# Shaping an antibody Fv against TnpV

The target is the TnpV protein of Thermohalobacter berrensis.

Target sequence: MFKRTIKNYLAELNPKLYKELMKTGEITKFIENLNSWAKEVMIDIEEKMIKENPGYHNYLKNLQHNQMIHQTAKEIVRKMLEEEIMKKEPEEVK

Starting Fv, with heavy chain (HC) and light chain (LC) each numbered sequentially: VH: QVQLKESGPGLVAPSQSLSITCTVSGFELTSYSPHWVRQPPGKGLEWLGVIWYSGRTHYNSALMSRLSINRDNSKSQVFLKLNSLQTDDTAIYYCARRDLYRPSGFDYWGQGTLVTVSA VL: DIQMTQSPASLSASVGETVTITCRASENTYNDSAWYQHKQGKSPQLLVYNTKNLAEGVPSRFSGSGSGTQFSLKINSLQPEDFGSYYCQHDYGFIATFGGGTKLEIK

The two are predicted to dock like this:
Amino acid sequence: MFKRTIKNYLAELNPKLYKELMKTGEITKFIENLNSWAKEVMIDIEEKMIKENPGYHNYLKNLQHNQMIHQTAKEIVRKMLEEEIMKKEPEEVK
Amino acid sequence: QVQLKESGPGLVAPSQSLSITCTVSGFELTSYSPHWVRQPPGKGLEWLGVIWYSGRTHYNSALMSRLSINRDNSKSQVFLKLNSLQTDDTAIYYCARRDLYRPSGFDYWGQGTLVTVSA
Amino acid sequence: DIQMTQSPASLSASVGETVTITCRASENTYNDSAWYQHKQGKSPQLLVYNTKNLAEGVPSRFSGSGSGTQFSLKINSLQPEDFGSYYCQHDYGFIATFGGGTKLEIK
């Protein structure tokens, strides 16, 4: 779900870490681990938002409500990924 | 004022089960992730597990076959259960809170409750 | 699981000295370490999170540093209240691991 986002954020927000991960061959493992975390967080956030924000009886209003929750949860997770990637420090080799 | 308090049985026999309740106040249990940690006598801190808002759990791999964590948000309570007790399960048991999702350290801890496993 | 190797296991120092405690992770933690102080009979207290951020109310004589697999807690100008045990922690987002601890004693 978030693999492309993680790769794009690495390249844009932490290019030194991105280059280190490419050089060491660890990029796939890093992206997979962070994506696994992001997917678990997404599931948890979405469930919390649905429980705290009850839907509607009207079919169309309820569909729009659920779509809004899904998009909001996804954007919250993207913001968390941005912050986590920016704060990661590459291992200093030199 | 943020508080967590553990309540446990004190003395338990081997092969029995341990149940501990963590009761929280001063914050909503739905806004933080509760963690369990123990310290055996003369030893260091050992992380036991966590429960997320949805009820998803992660456990210390050494204990996962005997360990379960549950929550009741309406009572502001988190529960630890450890089955098939051995004497080396004797420890002070703590609950602590962390940010709901981000790894930010355990900023508040309960006072701890001593559990002794002895025949 | 990631193993955390903390050293030294015990340390003697005098009031006013500067000490450093170190921790090594078996895998790169990418800046997800924390440090705790634990005095006998009390609950652990968070000192440092995310490798170098001081927790609220922690004196500035404490500092954290590190990257990759190596992390350090430095205590400048030791005070009498700083004696006790110290633990490093790595938090992977949904699993945590503590180091073996360092007992800091008055010389």

All structures and binding outcomes here are computational predictions, not measurements.

## The light-chain loops and their heavy-chain partners

Q: What does LC p.Asp32His / LC p.Gly93Val do to the starting design?

A: The variant ranks far lower. LC Asp32 in CDR-L1 sits near the like-charged target Glu84, and LC Gly93 in CDR-L3 grazes target Trp37. Histidine removes the negative charge and valine adds bulk, but no reliable binding geometry emerges to explain the result.

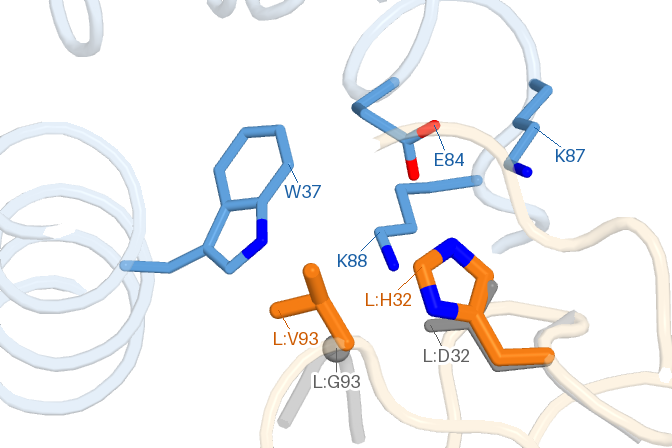
LC p.Asp32His / LC p.Gly93Val near target Trp37 and Glu84, with old side chains gray, new ones orange and target residues blue. Each close-up shows one of several predicted models, with close polar atoms joined by dashes; a bond that most other predictions lack is treated as absent in the text.

Q: What about LC p.Asp32Tyr / LC p.Gly93Ala at the same sites?

A: This pair also ranks far worse. A neutral ring replaces the acid near target Glu84, and a methyl group is added near target Trp37. The complex is too uncertain to blame either edit.

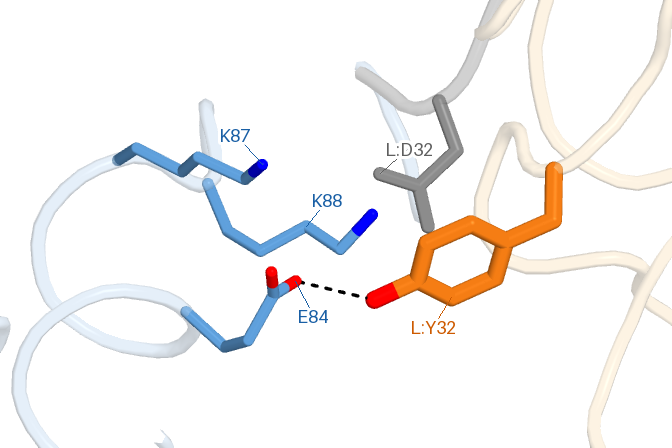
LC p.Asp32Tyr beside target Glu84, Lys87 and Lys88.

Q: How does HC p.Leu100Ile / LC p.Gly93Ala fare?

A: It is predicted to be strongly deleterious. HC Leu100 in CDR-H3 has no consistent target contact, and LC Gly93 only a glancing one. These contacts do not explain why such modest edits leave the Fv without a dependable placement.

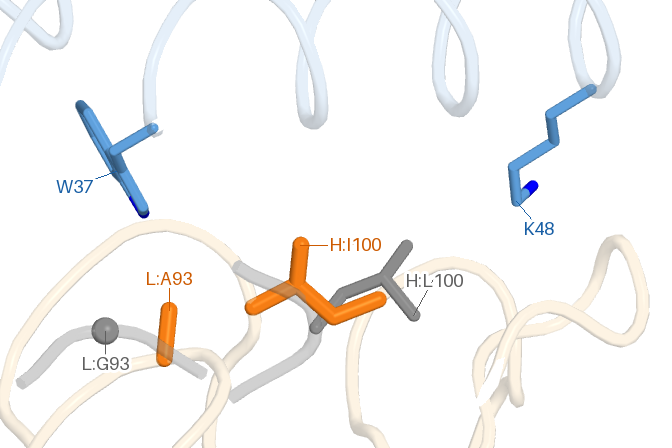
HC p.Leu100Ile / LC p.Gly93Ala with target Trp37 and Lys48.

## Around target Glu40 and Asp44

Q: What follows from HC p.Tyr53Lys / LC p.Phe94Tyr?

A: The modelled interface deteriorates sharply. HC Tyr53 in CDR-H2 lies against target Lys48 and Lys51 and hydrogen-bonds through its backbone to target Asp44, while LC Phe94 rests on target Trp37. A lysine among lysines may be repelled, but the new contacts are unresolved and the added LC hydroxyl could also matter.

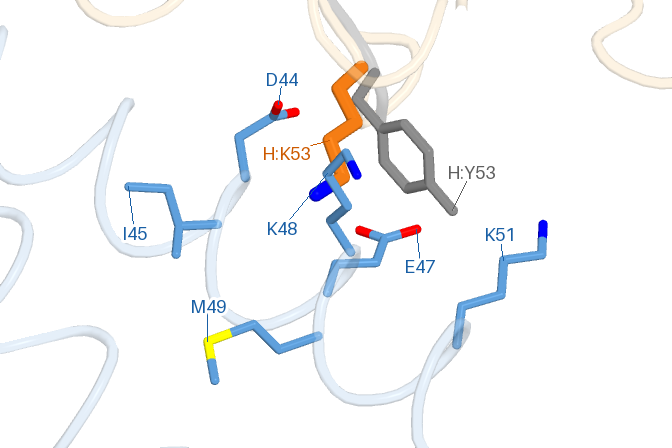
HC p.Tyr53Lys near target Asp44, Lys48 and Lys51.

Q: What is the effect of HC p.Trp52Phe / HC p.Leu100Ile / HC p.Pro103Arg?

A: It is predicted to destabilize the complex greatly. HC Trp52 covers target Glu40, Val41 and Asp44, HC Pro103 brushes target Glu84 and Lys87, and HC Leu100 has no steady partner. Shrinking the ring and replacing a rigid proline could alter both packing and loop shape, though no trustworthy model shows how.

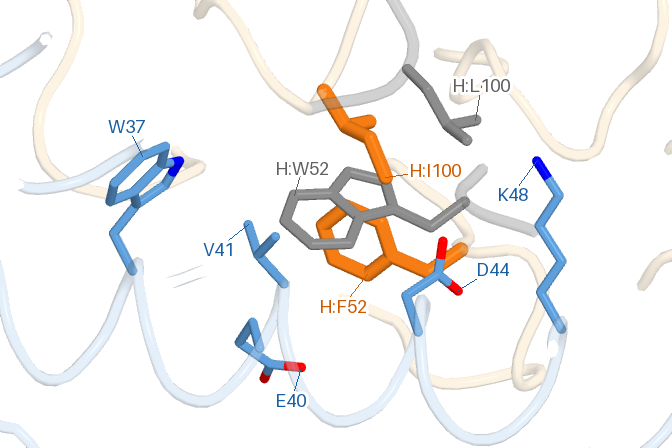
HC p.Trp52Phe / HC p.Leu100Ile with target Glu40, Val41 and Asp44.

Q: Where does HC p.Tyr53Trp / HC p.Ser54Ala rank?

A: It ranks lower. Tryptophan keeps the tyrosine's contacts. HC Ala54 retains the backbone bond to target Asp44 and the packing against target Asp44 and Glu47, but lacks serine's hydroxyl bond to Asp44. That loss may contribute, even though the like-charge encounter at LC Asp32 also disappears.

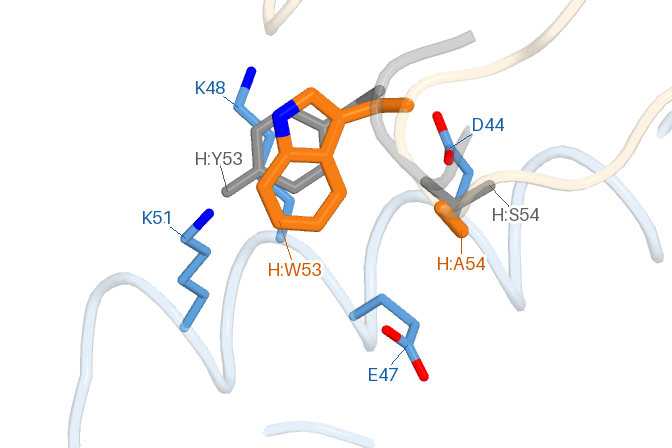
HC p.Tyr53Trp / HC p.Ser54Ala beside target Asp44, Glu47, Lys48 and Lys51.

Q: What happens with HC p.Tyr101Asn / LC p.Tyr30Phe?

A: It ranks far worse, so the start remains the working design. HC Tyr101 contacts target Val41 and Ile45 and hydrogen-bonds to target Asp44. LC Tyr30 meets target Leu17, Leu21 and Phe30 and bonds to target Glu26. Losing one ring and the other's hydroxyl is plausibly costly, but the variant cannot be placed reliably.

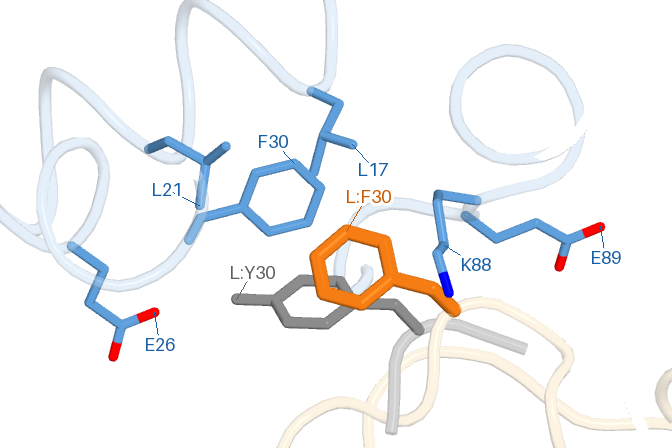
LC p.Tyr30Phe among target Leu17, Leu21, Glu26 and Phe30.

Q: How does the complex respond to HC p.His58Lys / HC p.Pro103Arg / LC p.Asp32Tyr?

A: The modelled interface improves, and this becomes the working design. HC Lys58 turns a hydrogen bond with target Glu40 into a salt bridge. HC Arg103 reaches further than proline, bonding to target Asn33 and lying against target Trp37. LC Tyr32 replaces charge repulsion with a hydrogen bond to target Glu84 and packs against it and target Leu34 and Lys88.

The Fv also shifts. HC Leu100 now meets target Val41 and Asp44, and LC Asn28 bonds to the backbone of target Val93. HC Trp52 leaves target Val41, while HC Ser54 and HC Tyr101 lose side-chain bonds to target Asp44. Better charge matching on this acidic surface probably helps, but the credit belongs to the combination.

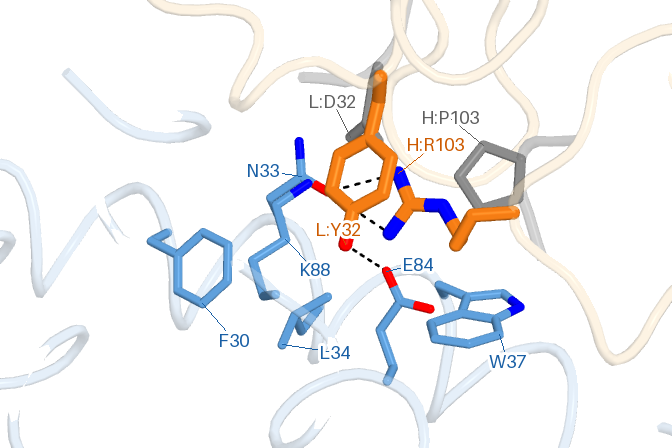
LC p.Asp32Tyr / HC p.Pro103Arg with target Asn33, Leu34, Trp37, Glu84 and Lys88.

## The heavy-chain loops along target Trp37 to Lys51

Q: What does HC p.Thr30Val / LC p.Tyr92Val do to the working design?

A: It is predicted to be deleterious. HC Val30 in CDR-H1 touches target Lys48 as threonine does, but LC Val92 hardly reaches target Asn33, where the tyrosine packs. HC Ser54 also loses contact with target Glu47, and LC Gly68 its backbone bond to target Lys94. This thinner contact may explain the drop.

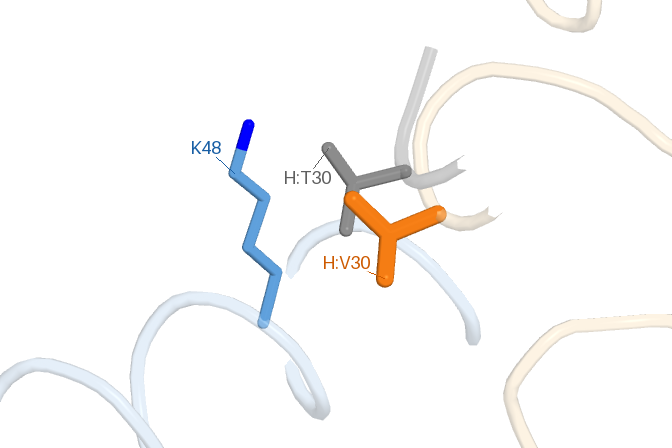
HC p.Thr30Val next to target Lys48.

Q: And HC p.Leu100Trp / LC p.Asn28Met?

A: The pair ranks far lower. HC Leu100 fits against target Val41 and Asp44, its backbone bonded to target Trp37. LC Asn28 touches target Glu26 and bonds to target Val93. Tryptophan may be too large, and methionine lacks the bonding amide, though the model is too uncertain to confirm either idea.

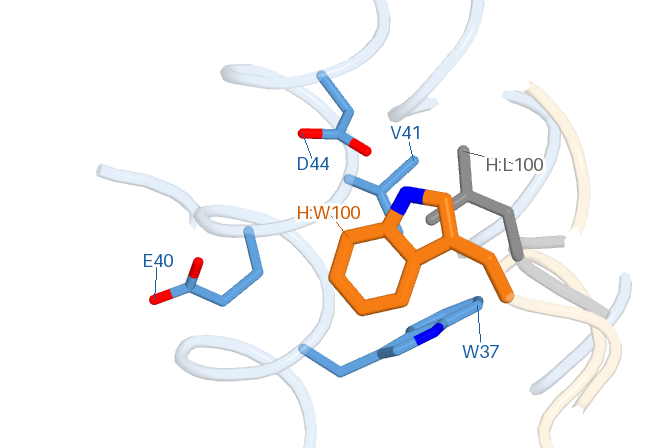
HC p.Leu100Trp near target Trp37, Val41 and Asp44.

Q: What comes of HC p.Tyr53Ala / HC p.Leu100Ile?

A: It ranks higher, and both edits join the working design. HC Ala53 gives up target Glu47 and Lys51 but keeps target Lys48 and the backbone bond to target Asp44. HC Ile100 retains target Trp37 and Val41 while releasing Asp44. HC Ser54 gains a backbone bond to target Lys51, although HC Trp52 leaves target Glu40 and LC Asn28 loosens from target Glu26. A smaller side chain may let CDR-H2 settle more favorably, but this round does not separate the edits.

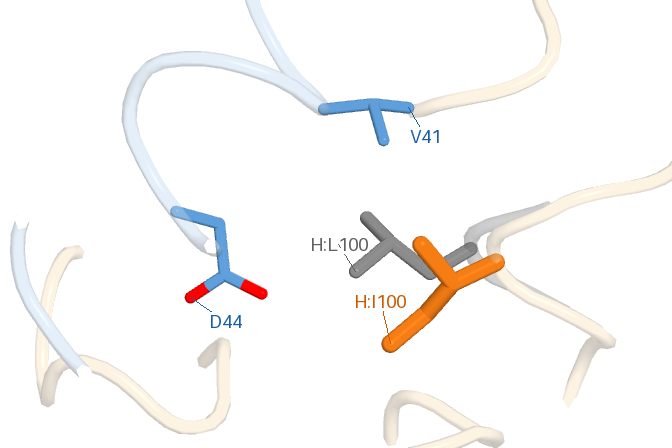
HC p.Leu100Ile beside target Val41 and Asp44.

Q: How does HC p.Ala53Tyr / HC p.Arg56Lys / LC p.Tyr92Phe compare?

A: It ranks worse. The restored HC Tyr53 touches target Lys48 but lacks the backbone bond to target Asp44. HC Lys56 keeps the salt bridge to target Glu40, yet loses arginine's bond to that residue's backbone and its packing on target Ile43. LC position 92 makes only faint contact either way. Arginine's broad, branched tip seems to offer more than charge.

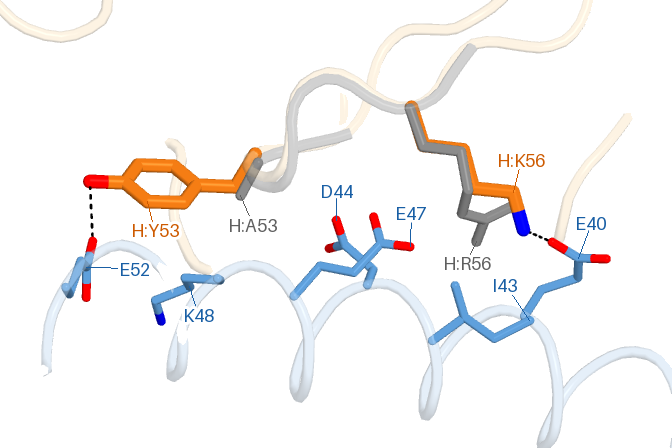
HC p.Ala53Tyr / HC p.Arg56Lys with target Glu40, Ile43, Asp44 and Lys48.

Q: What does HC p.Arg56Ile / HC p.Ile100Tyr bring?

A: The modelled interface deteriorates severely. The Fv sits differently: HC position 56 trades target Glu40 and Ile43 for Gln67, and HC position 100 trades target Trp37 and Val41 for Thr72, Glu75 and Ile76. Removing a salt bridge while adding bulk may disfavor the earlier site.

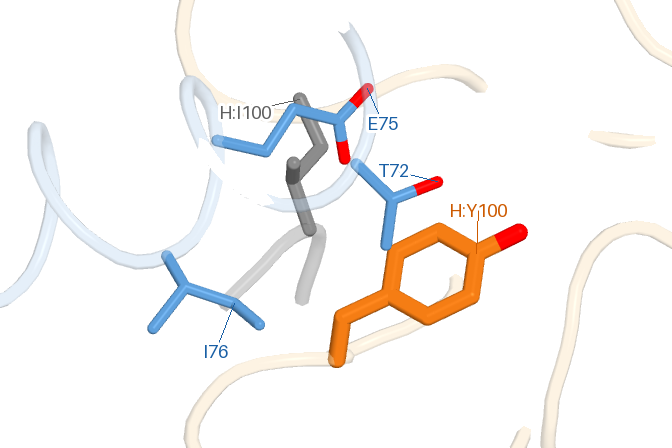
HC p.Ile100Tyr with target Thr72, Glu75 and Ile76.

## Around target Asn33, Trp37 and Glu84

Q: What is predicted for HC p.Trp52Arg / HC p.Ala53Tyr / HC p.Arg103Leu?

A: The set is predicted to destabilize the complex markedly. HC Trp52 and HC Ala53 both engage target Asp44, while HC Arg103 bonds to target Asn33 and rests on target Trp37. Leucine can offer neither that bond nor a positive charge beside the ring, but without a credible geometry the cause stays open.

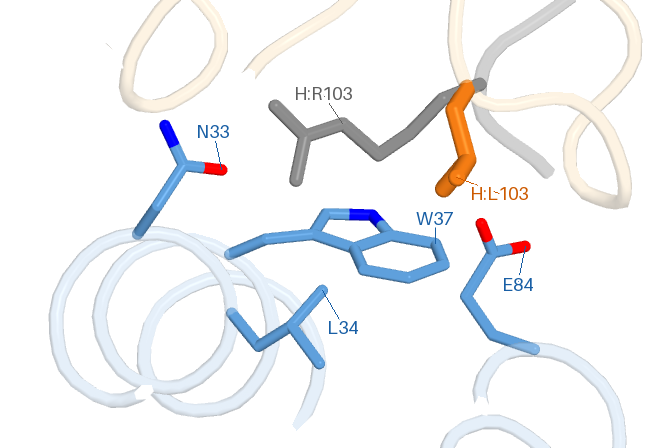
HC p.Arg103Leu near target Asn33, Trp37 and Glu84.

Q: How about HC p.Arg102Phe / LC p.Asn28Asp?

A: It ranks far lower. HC Arg102 only skims target Trp37 and Glu83, as LC Asn28 does target Glu26, Val93 and Lys94, and the new contacts are undetermined. Both edits make the Fv more negative near target acids, which may matter more than those light contacts suggest.

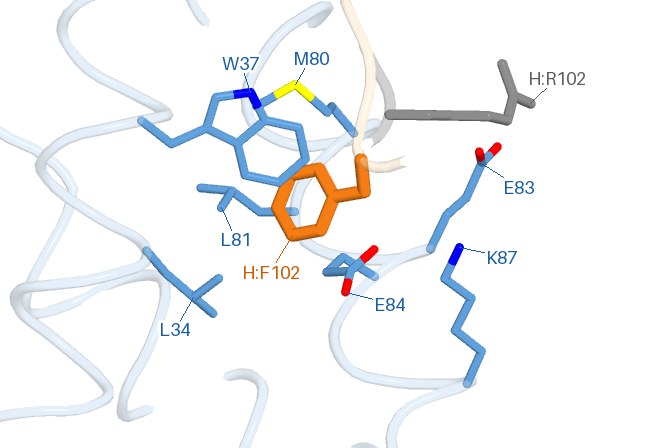
HC p.Arg102Phe near target Trp37, Met80, Glu83 and Glu84.

Q: Where does LC p.Tyr32Trp / LC p.Asn50Trp land?

A: It is predicted to be highly deleterious. LC Tyr32 nestles among target Leu34, Glu84 and Lys88, bonding to Glu84, and LC Asn50 in CDR-L2 grazes target Lys87. Two tryptophans might crowd this region, although their placement cannot be established.

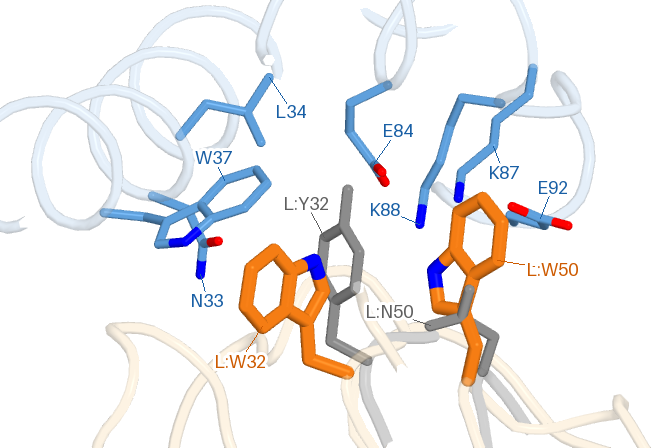
LC p.Tyr32Trp / LC p.Asn50Trp with target Leu34, Glu84, Lys87 and Lys88.

Q: What results from HC p.Trp52Phe / LC p.Gly93Ala?

A: The pair is predicted to stabilize the complex and is carried forward. HC Phe52 keeps the contact with target Asp44 using a smaller ring. LC Ala93 meets target Ser36, whereas glycine only brushes target Trp37, and LC Phe94 gives up Ser36. HC Arg103 gains packing against target Glu84, as do LC Tyr32 and LC Tyr92 against target Asn33. Both edits appear in much lower-ranked early rounds, so their value probably depends on the surrounding sequence and pose.

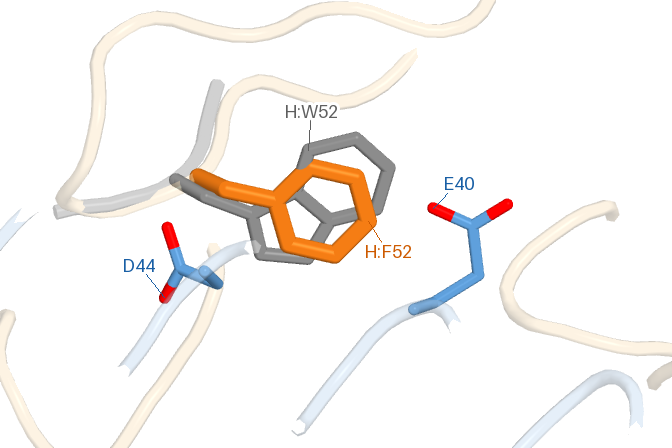
HC p.Trp52Phe beside target Glu40 and Asp44.

## The whole interface

The best design ranks far higher than the start and has a confidently predicted interface. It carries HC p.Trp52Phe / HC p.Tyr53Ala / HC p.His58Lys / HC p.Leu100Ile / HC p.Pro103Arg / LC p.Asp32Tyr / LC p.Gly93Ala.

Final sequence: VH: QVQLKESGPGLVAPSQSLSITCTVSGFELTSYSPHWVRQPPGKGLEWLGVIFASGRTKYNSALMSRLSINRDNSKSQVFLKLNSLQTDDTAIYYCARRDIYRRSGFDYWGQGTLVTVSA VL: DIQMTQSPASLSASVGETVTITCRASENTYNYSAWYQHKQGKSPQLLVYNTKNLAEGVPSRFSGSGSGTQFSLKINSLQPEDFGSYYCQHDYAFIATFGGGTKLEIK

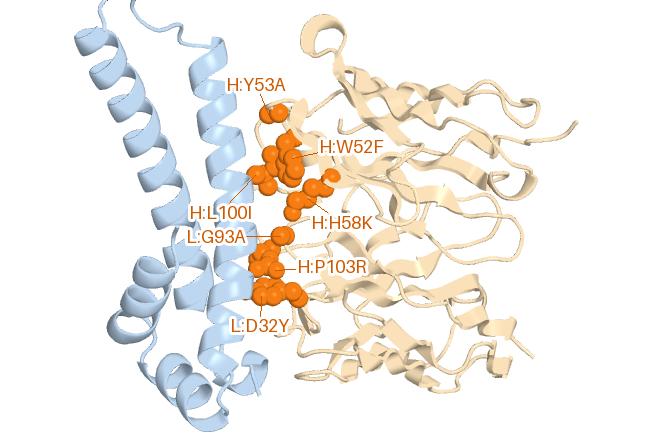
The final complex, with the target pale blue, the Fv pale orange and side chains that differ from the start as orange spheres.

The predictions favor positive side chains facing the target's acids: HC Arg56 and HC Lys58 at target Glu40, HC Arg102 at target Glu83, and HC Arg103 among target Asn33, Trp37 and Glu84. Around target Asp44 they favor a compact CDR-H2, with HC Phe52 for packing and HC Ala53 and HC Ser54 for hydrogen bonds.

Nonpolar contact comes from HC Ile100 on target Val41, HC Tyr101 across target Val41, Ile45, Ile76 and Met80, and LC Phe94 on target Trp37. Tyrosines that both pack and hydrogen-bond suit LC positions 30, 32 and 92, partnering target Glu26, Glu84 and Ser36 respectively, with the small LC Ala93 alongside.

The predictions disfavor combinations that put a large aromatic at HC position 100, remove the interface arginines, or replace those tyrosines or HC Ser54. Every round changes several residues, so these preferences are best applied together and rechecked in each new sequence.